# Mutating a minibinder against a DUF3168 domain-containing protein

Target, a DUF3168 domain-containing protein from Alphaproteobacteria: MTDTAFPLQEAAFAAIASDPTVQSLLGNPVRFYDVAPESPTFPFAVFGDWKTSAYAGLPGAFEHDIRIRIFSRYGGRKETRQIMSALHDVLHDAPLSAPGHRLVSMRFVFSDVFLRADRGSWDGIMRFRAVDEVLAE

Starting design, a 92-residue minibinder: GRSYDDAIPDFSASDKELEDLGMTQEEYDEIIELAEKNGLAAREIVQEIIAAYDFEGVSDYDEENDYDYISITNPKNPKAKPLLIKLYYKDN

In silico complex, binder last:
């Protein structure tokens, strides 16, 4: 089975990393990771669990449950919400270009902001749902 | 303290609110009951509802009344008012 998640994930990261609003919030080079460094600079974000499954019985079409986690030590919800708004604007209905794939849809599903008192951070979680199609040669 | 797992939900919703969203009271009650029986936290239960019915959700905070809430919408019925699920926390 061809790995259908990696091309889309690379395309999503490229769009995130090149966005000026995201850069103003997460830095340049952007503090957006697949695996966070041991002592990351705040604020930062990561891809969370990325799950891919067959879509509606259609051969070559796949559904992706995409999670992003955001971490901020600003004293309130504001910075986390600003980062989430920027990520929403980059990804929702984004015309991402992934080699060998056709993106059918990319939509925002869910976001939440909450305090992790044990880490002194305001965490965000976002979920997107994407459908893409692996192109035949 | 205020933690993800400590949220105390208010799942009350009228028949009208649920009908506008696109589900019945029975469906709503059943998914919550099953999720609670399986030990899911309040925010996880909301995510189960959203996933089961292809809804969307966004959280915010009501400063005046000191609670978080998740606003649930149905993208297939964008004119319907959102369903608000209030989340409370125990203060020290």
């Amino acid at each position: 089975m061809t790995d259908t998640a990696f091309p889309l994930q690379e395309a999503a990261f490229a769009a995130i990393a090149s966005d000026p609003t995201v850069q103003s919030l997460l830095g340049n080079p952007v503090r957006f990771y697949d695996v966070a460094p041991e002592s990351p600079t705040f604020p930062f974000a990561v891809f969370g669990d990325w799950k891919t499954s067959a879509y509606a019985g259609l051969p070559g079409a796949f559904e992706h449950d995409i999670r992003i986690r955001i971490f901020s030590r600003y004293g309130g919800r504001k910075e986390t919400r600003q980062i989430m708004s920027a990520l929403h604007d980059v990804l929702h209905d984004a015309p991402l270009s992934a080699p060998g794939h056709r993106l059918v849809s990319m939509r925002f599903v869910f976001s939440d902001v909450f305090l992790r008192a044990d880490r002194g951070s305001w965490d965000g979680i976002m979920r997107f749902r994407a459908v893409d199609e692996v192109l035949a040669e | 303290g205020r933690s993800y797992d400590d949220a105390i939900p208010d799942f009350s919703a009228s028949d009208k609110e649920l009908e506008d969203l696109g589900m019945t009271q029975e469906e709503y009650d059943e998914i919550i009951e099953l999720a609670e029986k399986n030990g899911l936290a309040a925010r996880e239960i909301v995510q189960e509802i959203i996933a089961a019915y292809d809804f969307e959700g966004v959280s915010d905070y009501d400063e005046e009344n000191d609670y978080d809430y998740i606003s649930i919408t149905n993208p297939k019925n964008p004119k319907a008012k959102p369903l608000l699920i209030k989340l409370y926390y125990k203060d020290n």

The target site comprised strand residues Phe108 to Asp112, Phe114, Leu115, Ile125, Arg127 and Arg129, helical Arg77 and Arg81, and loop residue His92. The binder's first strand paired with the target's backbone, flanked by contacts from its third helix, second strand and loops. All structures and binding outcomes were computed, not measured.

## Trial 1: R43Q+D54A

The binder's helical Arg43 lay against target Asp112 in a salt bridge, and its loop residue Asp54 bridged to target Arg129. Introducing R43Q+D54A sharply decreased predicted affinity, and no reliable complex emerged. Losing the charge pairs may have been responsible, but their effects could not be separated.

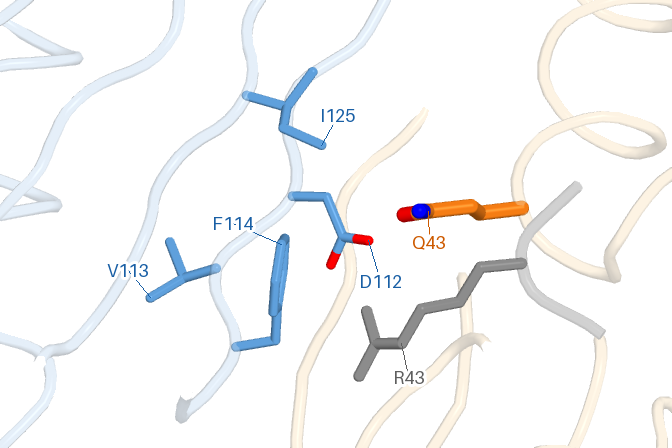
R43Q near target Asp112 and Phe114, with the old side chain gray, the new one orange and target residues blue. The close-ups each come from a single predicted structure, whose polar contacts are dashed; the discussion ignores those that don't recur across predictions.

## Trial 2: S3Q

Binder Ser3, in the N-terminal loop, grazed target Leu115. Once S3Q was in the sequence, predicted affinity was essentially unchanged. Glutamine reached along target Leu115 to Asp118, apparently too lightly to matter.

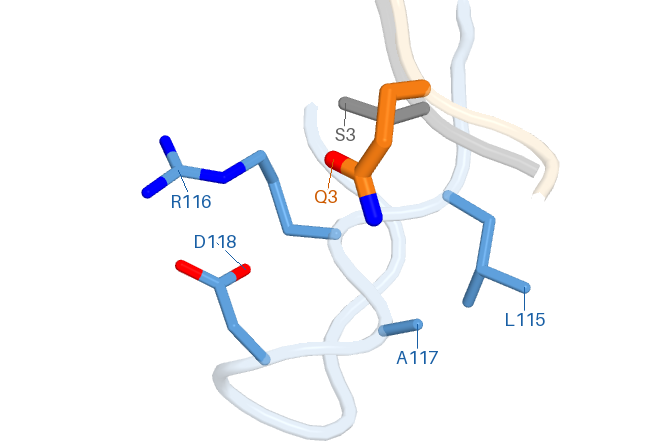
S3Q beside target Leu115 to Asp118.

## Trial 3: Y4F

In the same loop, binder Tyr4 rested on target Phe114. The change to phenylalanine made little difference to modelled binding. The aromatic contact persisted, and binder Ser59 gained a backbone hydrogen bond to target Arg81. The hydroxyl seemed dispensable in this design.

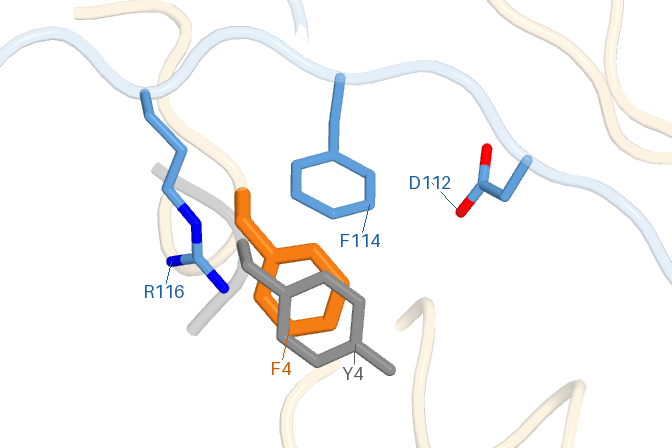
Y4F with target Asp112, Phe114 and Arg116.

## Trial 4: Y61E

Tyr61, on the binder's first strand, lay against target Arg77. Under Y61E, predicted affinity went down, and the binder's placement became uncertain. Although glutamate could pair with arginine, a broad ring probably suited its flat guanidinium group better.

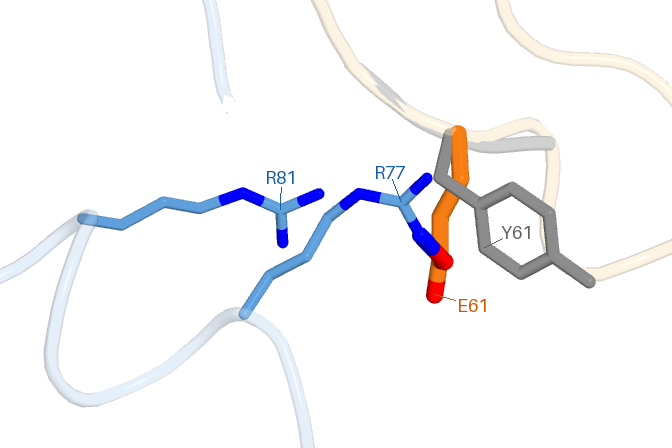
Y61E with target Arg77 and Arg81.

## Trial 5: G57A

Binder Gly57, in the first strand, formed backbone hydrogen bonds with target Val109 and Ser111. Introducing G57A greatly decreased predicted affinity and left no dependable docked structure. Even a methyl group may have crowded the paired strands.

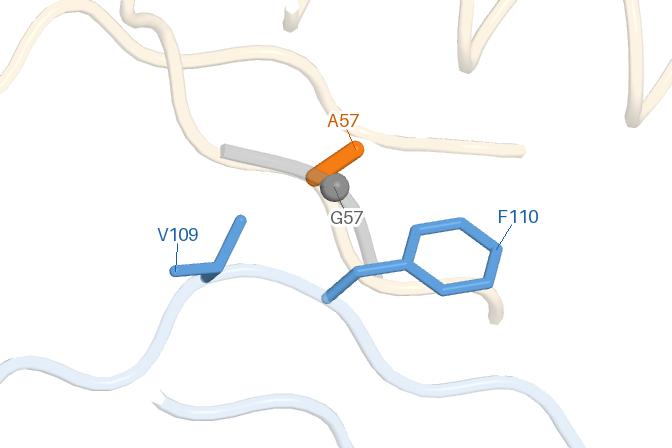
G57A beside target Val109 and Phe110.

## Trial 6: R43L

This mutation replaced only binder Arg43, the salt-bridge partner of target Asp112. With leucine in place, predicted affinity was far lower, and the complex could not be modelled with confidence. Leucine presumably gave up the charge pair without reaching a compensating contact.

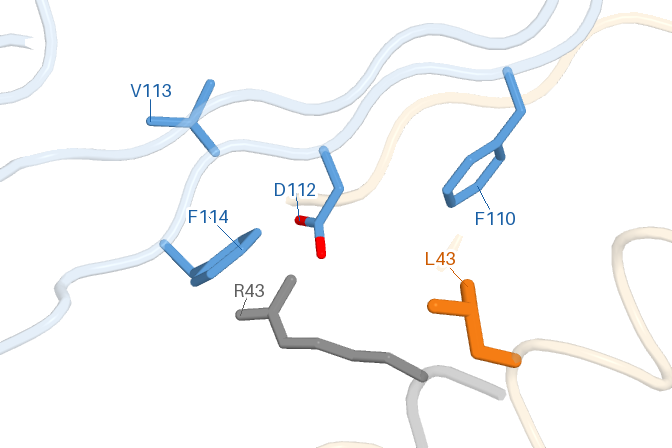
R43L near target Phe110, Asp112 and Phe114.

## Trial 7: V58D

Val58, on the binder's first strand, contacted target Phe108. The change to aspartate left modelled binding about the same. Asp58 formed a salt bridge with target Arg81 and a hydrogen bond with Ser111, while binder Ser59 gained a backbone bond to Arg81. However, the links from binder Gln47 to target Arg127 and binder Asp54 to target Arg129 disappeared, so gains and losses may have cancelled.

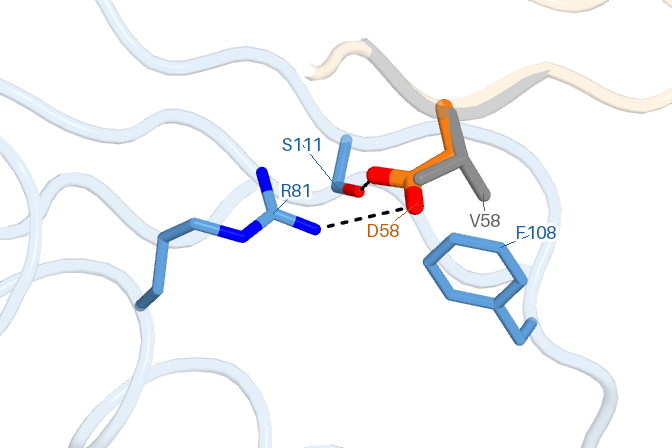
V58D with target Arg81, Phe108 and Ser111.

## Trial 8: Y4K

Lysine replaced binder Tyr4, whose ring lay on target Phe114. Under Y4K, predicted affinity fell, and no trustworthy binding mode was found. Since phenylalanine had been tolerated, the position probably needed a ring against Phe114.

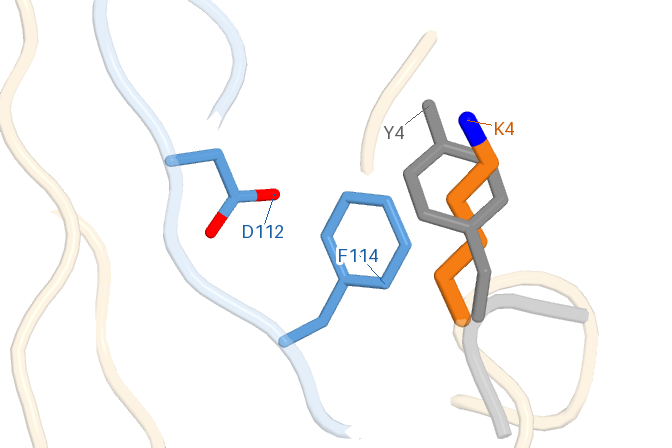
Y4K with target Asp112 and Phe114.

## Trial 9: I70Q

Ile70, on the binder's second strand, sat against target Phe110. Introducing I70Q decreased predicted affinity steeply, leaving the docking unresolved. A polar amide was probably a poor cover for this hydrophobic ring.

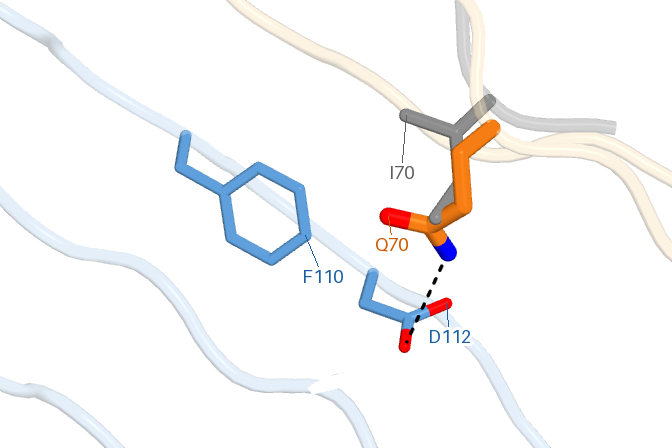
I70Q with target Phe110 and Asp112.

## Trial 10: D68H

Also on the second strand, binder Asp68 formed a salt bridge with target Arg77. Once D68H was in the sequence, predicted affinity was lower, with no well-defined complex. The likely cause was the loss of negative charge opposite the arginine.

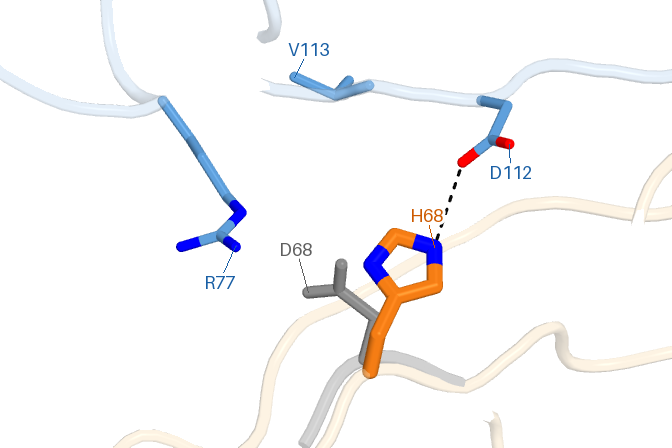
D68H with target Arg77, Asp112 and Val113.

## Trial 11: Q47E

Gln47, in the binder's third helix, contacted target Phe110 and hydrogen-bonded to Arg127. The change to glutamate brought a decline in modelled binding, and the binder could not be placed reliably. A carboxylate might have suited Arg127, so the contacts offered no clear explanation, though burying charge beside Phe110 may have been costly.

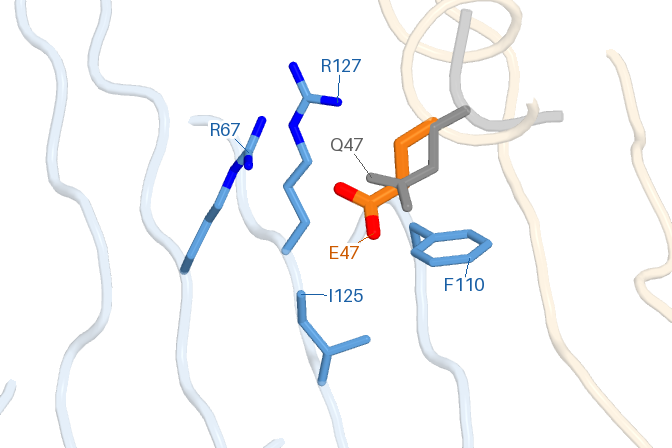
Q47E with target Arg67, Phe110, Ile125 and Arg127.

## Trial 12: S3D+E56Q

Binder Ser3 brushed target Leu115, and Glu56, in the binder's first strand, lay against target Val109. Under S3D+E56Q, predicted affinity went up, and this became the best design so far. Asp3 only skimmed target Leu115 and Ala117, whereas Gln56 hydrogen-bonded to the backbone of target Phe108. That bond plausibly reinforced the strand pairing, but neither mutation was tested alone.

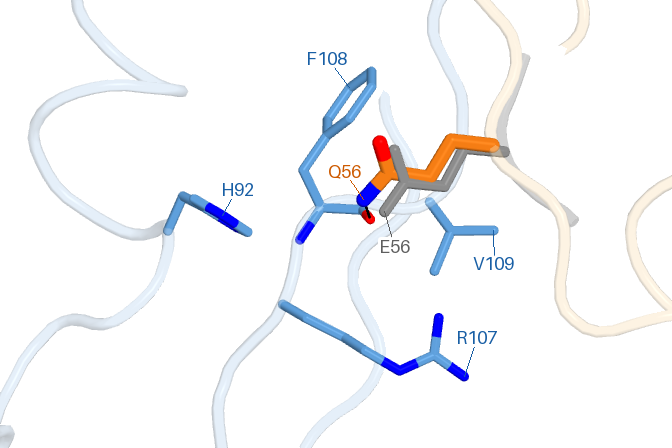
E56Q with target His92, Arg107, Phe108 and Val109.

## Trial 13: S59F

Binder Ser59, in the first strand, paired backbone to backbone with target Ser111. It also lay against Asp112 and hydrogen-bonded to that residue and the Val113 backbone. Introducing S59F severely decreased predicted affinity, and no credible complex remained. The bulky ring probably did not fit so close to the target strand.

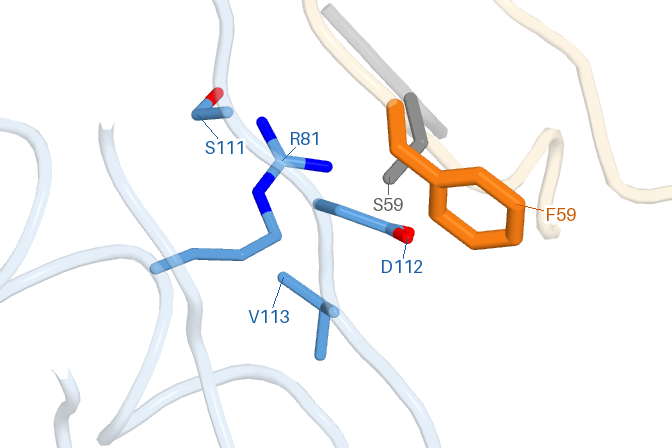
S59F with target Arg81, Ser111, Asp112 and Val113.

## Trial 14: D60L

The next binder residue, Asp60, formed a salt bridge with target Arg81. With D60L in the sequence, predicted affinity was about the same. Leucine made only marginal contact with Arg81, and binder Ser59 lost its bond to the target Val113 backbone. Neither that bond nor the salt bridge appeared to contribute much.

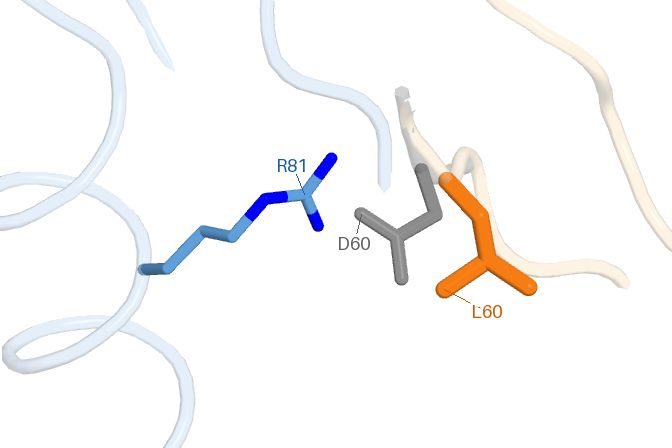
D60L beside target Arg81.

## Trial 15: R43Y+I50L

In the binder's third helix, Arg43 paired with target Asp112 and Ile50 contacted target Phe110. Changing them to tyrosine and leucine caused a large decline in modelled binding, with no convincing docked arrangement. An uncompensated loss of the salt bridge, an altered fit against Phe110, or both could have been responsible.

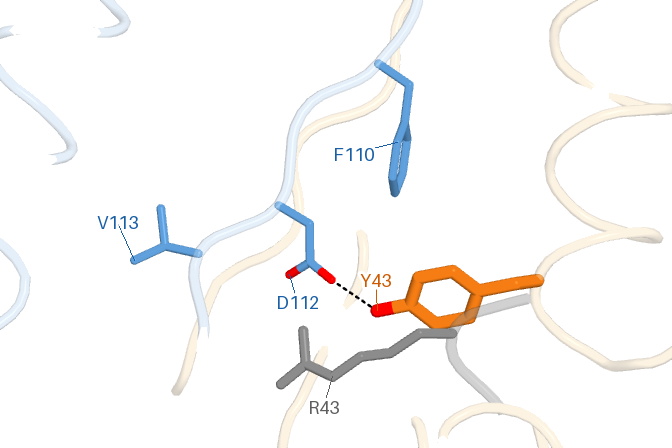
R43Y with target Phe110, Asp112 and Val113.

## Trial 16: D68N

Asparagine replaced binder Asp68, the charged partner of target Arg77. Under D68N, predicted affinity went down. The similarly sized amide still hydrogen-bonded to Arg77, but could not form a salt bridge. Together with D68H, this suggested that the charge itself mattered.

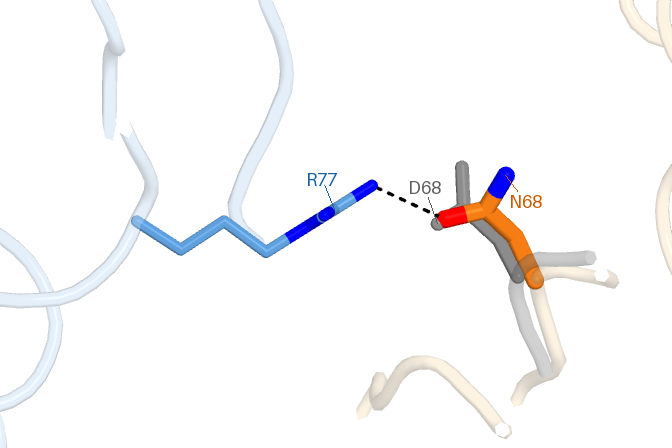
D68N beside target Arg77.

## Trial 17: S59G

Binder Ser59 hydrogen-bonded along target Ser111, Asp112 and Val113. Introducing S59G increased predicted affinity, and the mutation joined S3D+E56Q in the best design so far. Glycine kept the backbone pairing with Ser111 but gave up the other bonds, and binder Arg43 retained its salt bridge to target Asp112 without lying against it. The lost contacts did not explain the gain. Taken with S59F, the result suggested a tight space where having no side chain let the strands settle together.

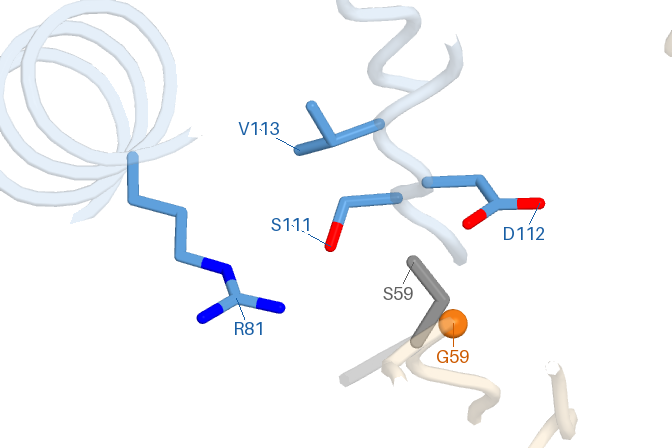
S59G with target Arg81, Ser111, Asp112 and Val113.

## Trial 18: R43W

Binder Arg43 now engaged target Asp112 through the salt bridge alone. Once R43W was in the sequence, predicted affinity was higher, making this the best design so far. Trp43 gave up the bridge and lay against target Ile125. Binder Tyr4 gained contact with target Asp112 and binder Gln56 with target Phe108, while binder Ile50 left target Phe110.

The large indole may have reached hydrophobic surface that glutamine, leucine and tyrosine could not use. Those residues were tested with Ser59 still present, however, and only leucine was tested alone.

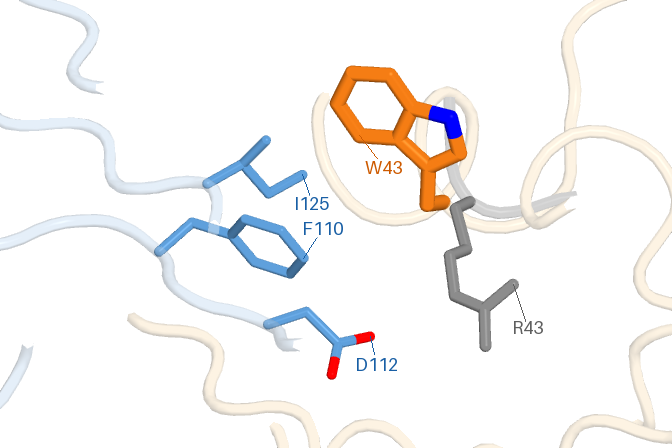
R43W with target Phe110, Asp112 and Ile125.

## Trial 19: Q47M

Binder Gln47 lay against target Phe110 and Arg127 and hydrogen-bonded to the latter. The change to methionine produced a steep decline in modelled binding. Met47 touched both residues but lacked the hydrogen bond, and binder Trp43 lost contact with target Ile125. With glutamate also disfavored, a neutral amide seemed best suited to this partly polar pocket, perhaps also helping to position Trp43.

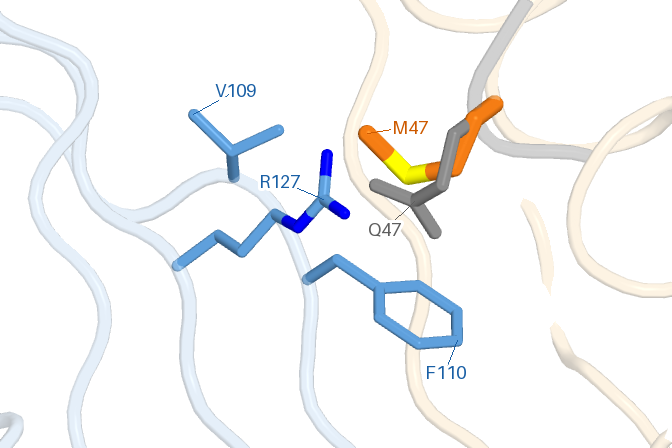
Q47M with target Val109, Phe110 and Arg127.

## The final design

The best design overall came from trial 18 and carried S3D+R43W+E56Q+S59G. It was predicted to bind far better than the starting design, with a confidently modelled interface.

Final sequence: GRDYDDAIPDFSASDKELEDLGMTQEEYDEIIELAEKNGLAAWEIVQEIIAAYDFQGVGDYDEENDYDYISITNPKNPKAKPLLIKLYYKDN

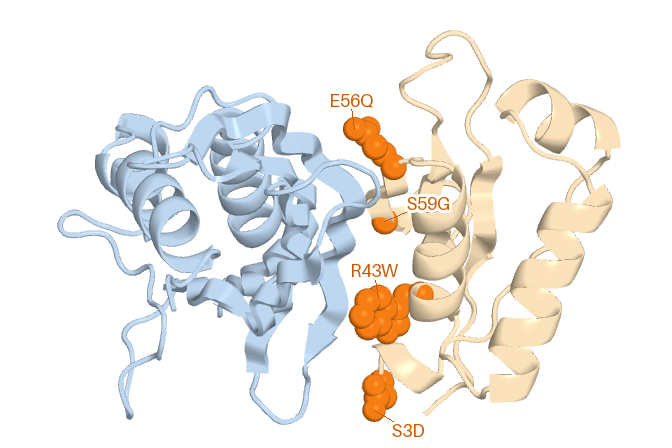
The final complex, with the target pale blue, the binder pale orange and side chains that differ from the start as orange spheres.

## What this target wants from a binder

The predictions favored a binder strand paired closely with target Val109 and Ser111, with glycine at binder positions 57 and 59. Alanine at 57 and phenylalanine at 59 were strongly disfavored. Binder Gln56 added a bond to the target Phe108 backbone, although its benefit was not separated from that of Asp3.

Around this strand, the models favored hydrophobic cover: binder Ile70 on target Phe110, an aromatic residue at binder position 4 on target Phe114, and binder Trp43 on target Ile125. Position 43 had also been served by arginine paired with target Asp112, but leucine was a poor substitute. Binder position 47 preferred glutamine against target Phe110 and Arg127, over either glutamate or methionine.

Target Arg77 was best met by both the ring of binder Tyr61 and the charge of binder Asp68, whereas binder positions 3, 58 and 60 tolerated the substitutions tried. Overall, the predictions argued against crowding the paired strands, neutralizing Asp68, or replacing the nonpolar contacts at binder positions 4, 61 and 70 with polar or charged side chains.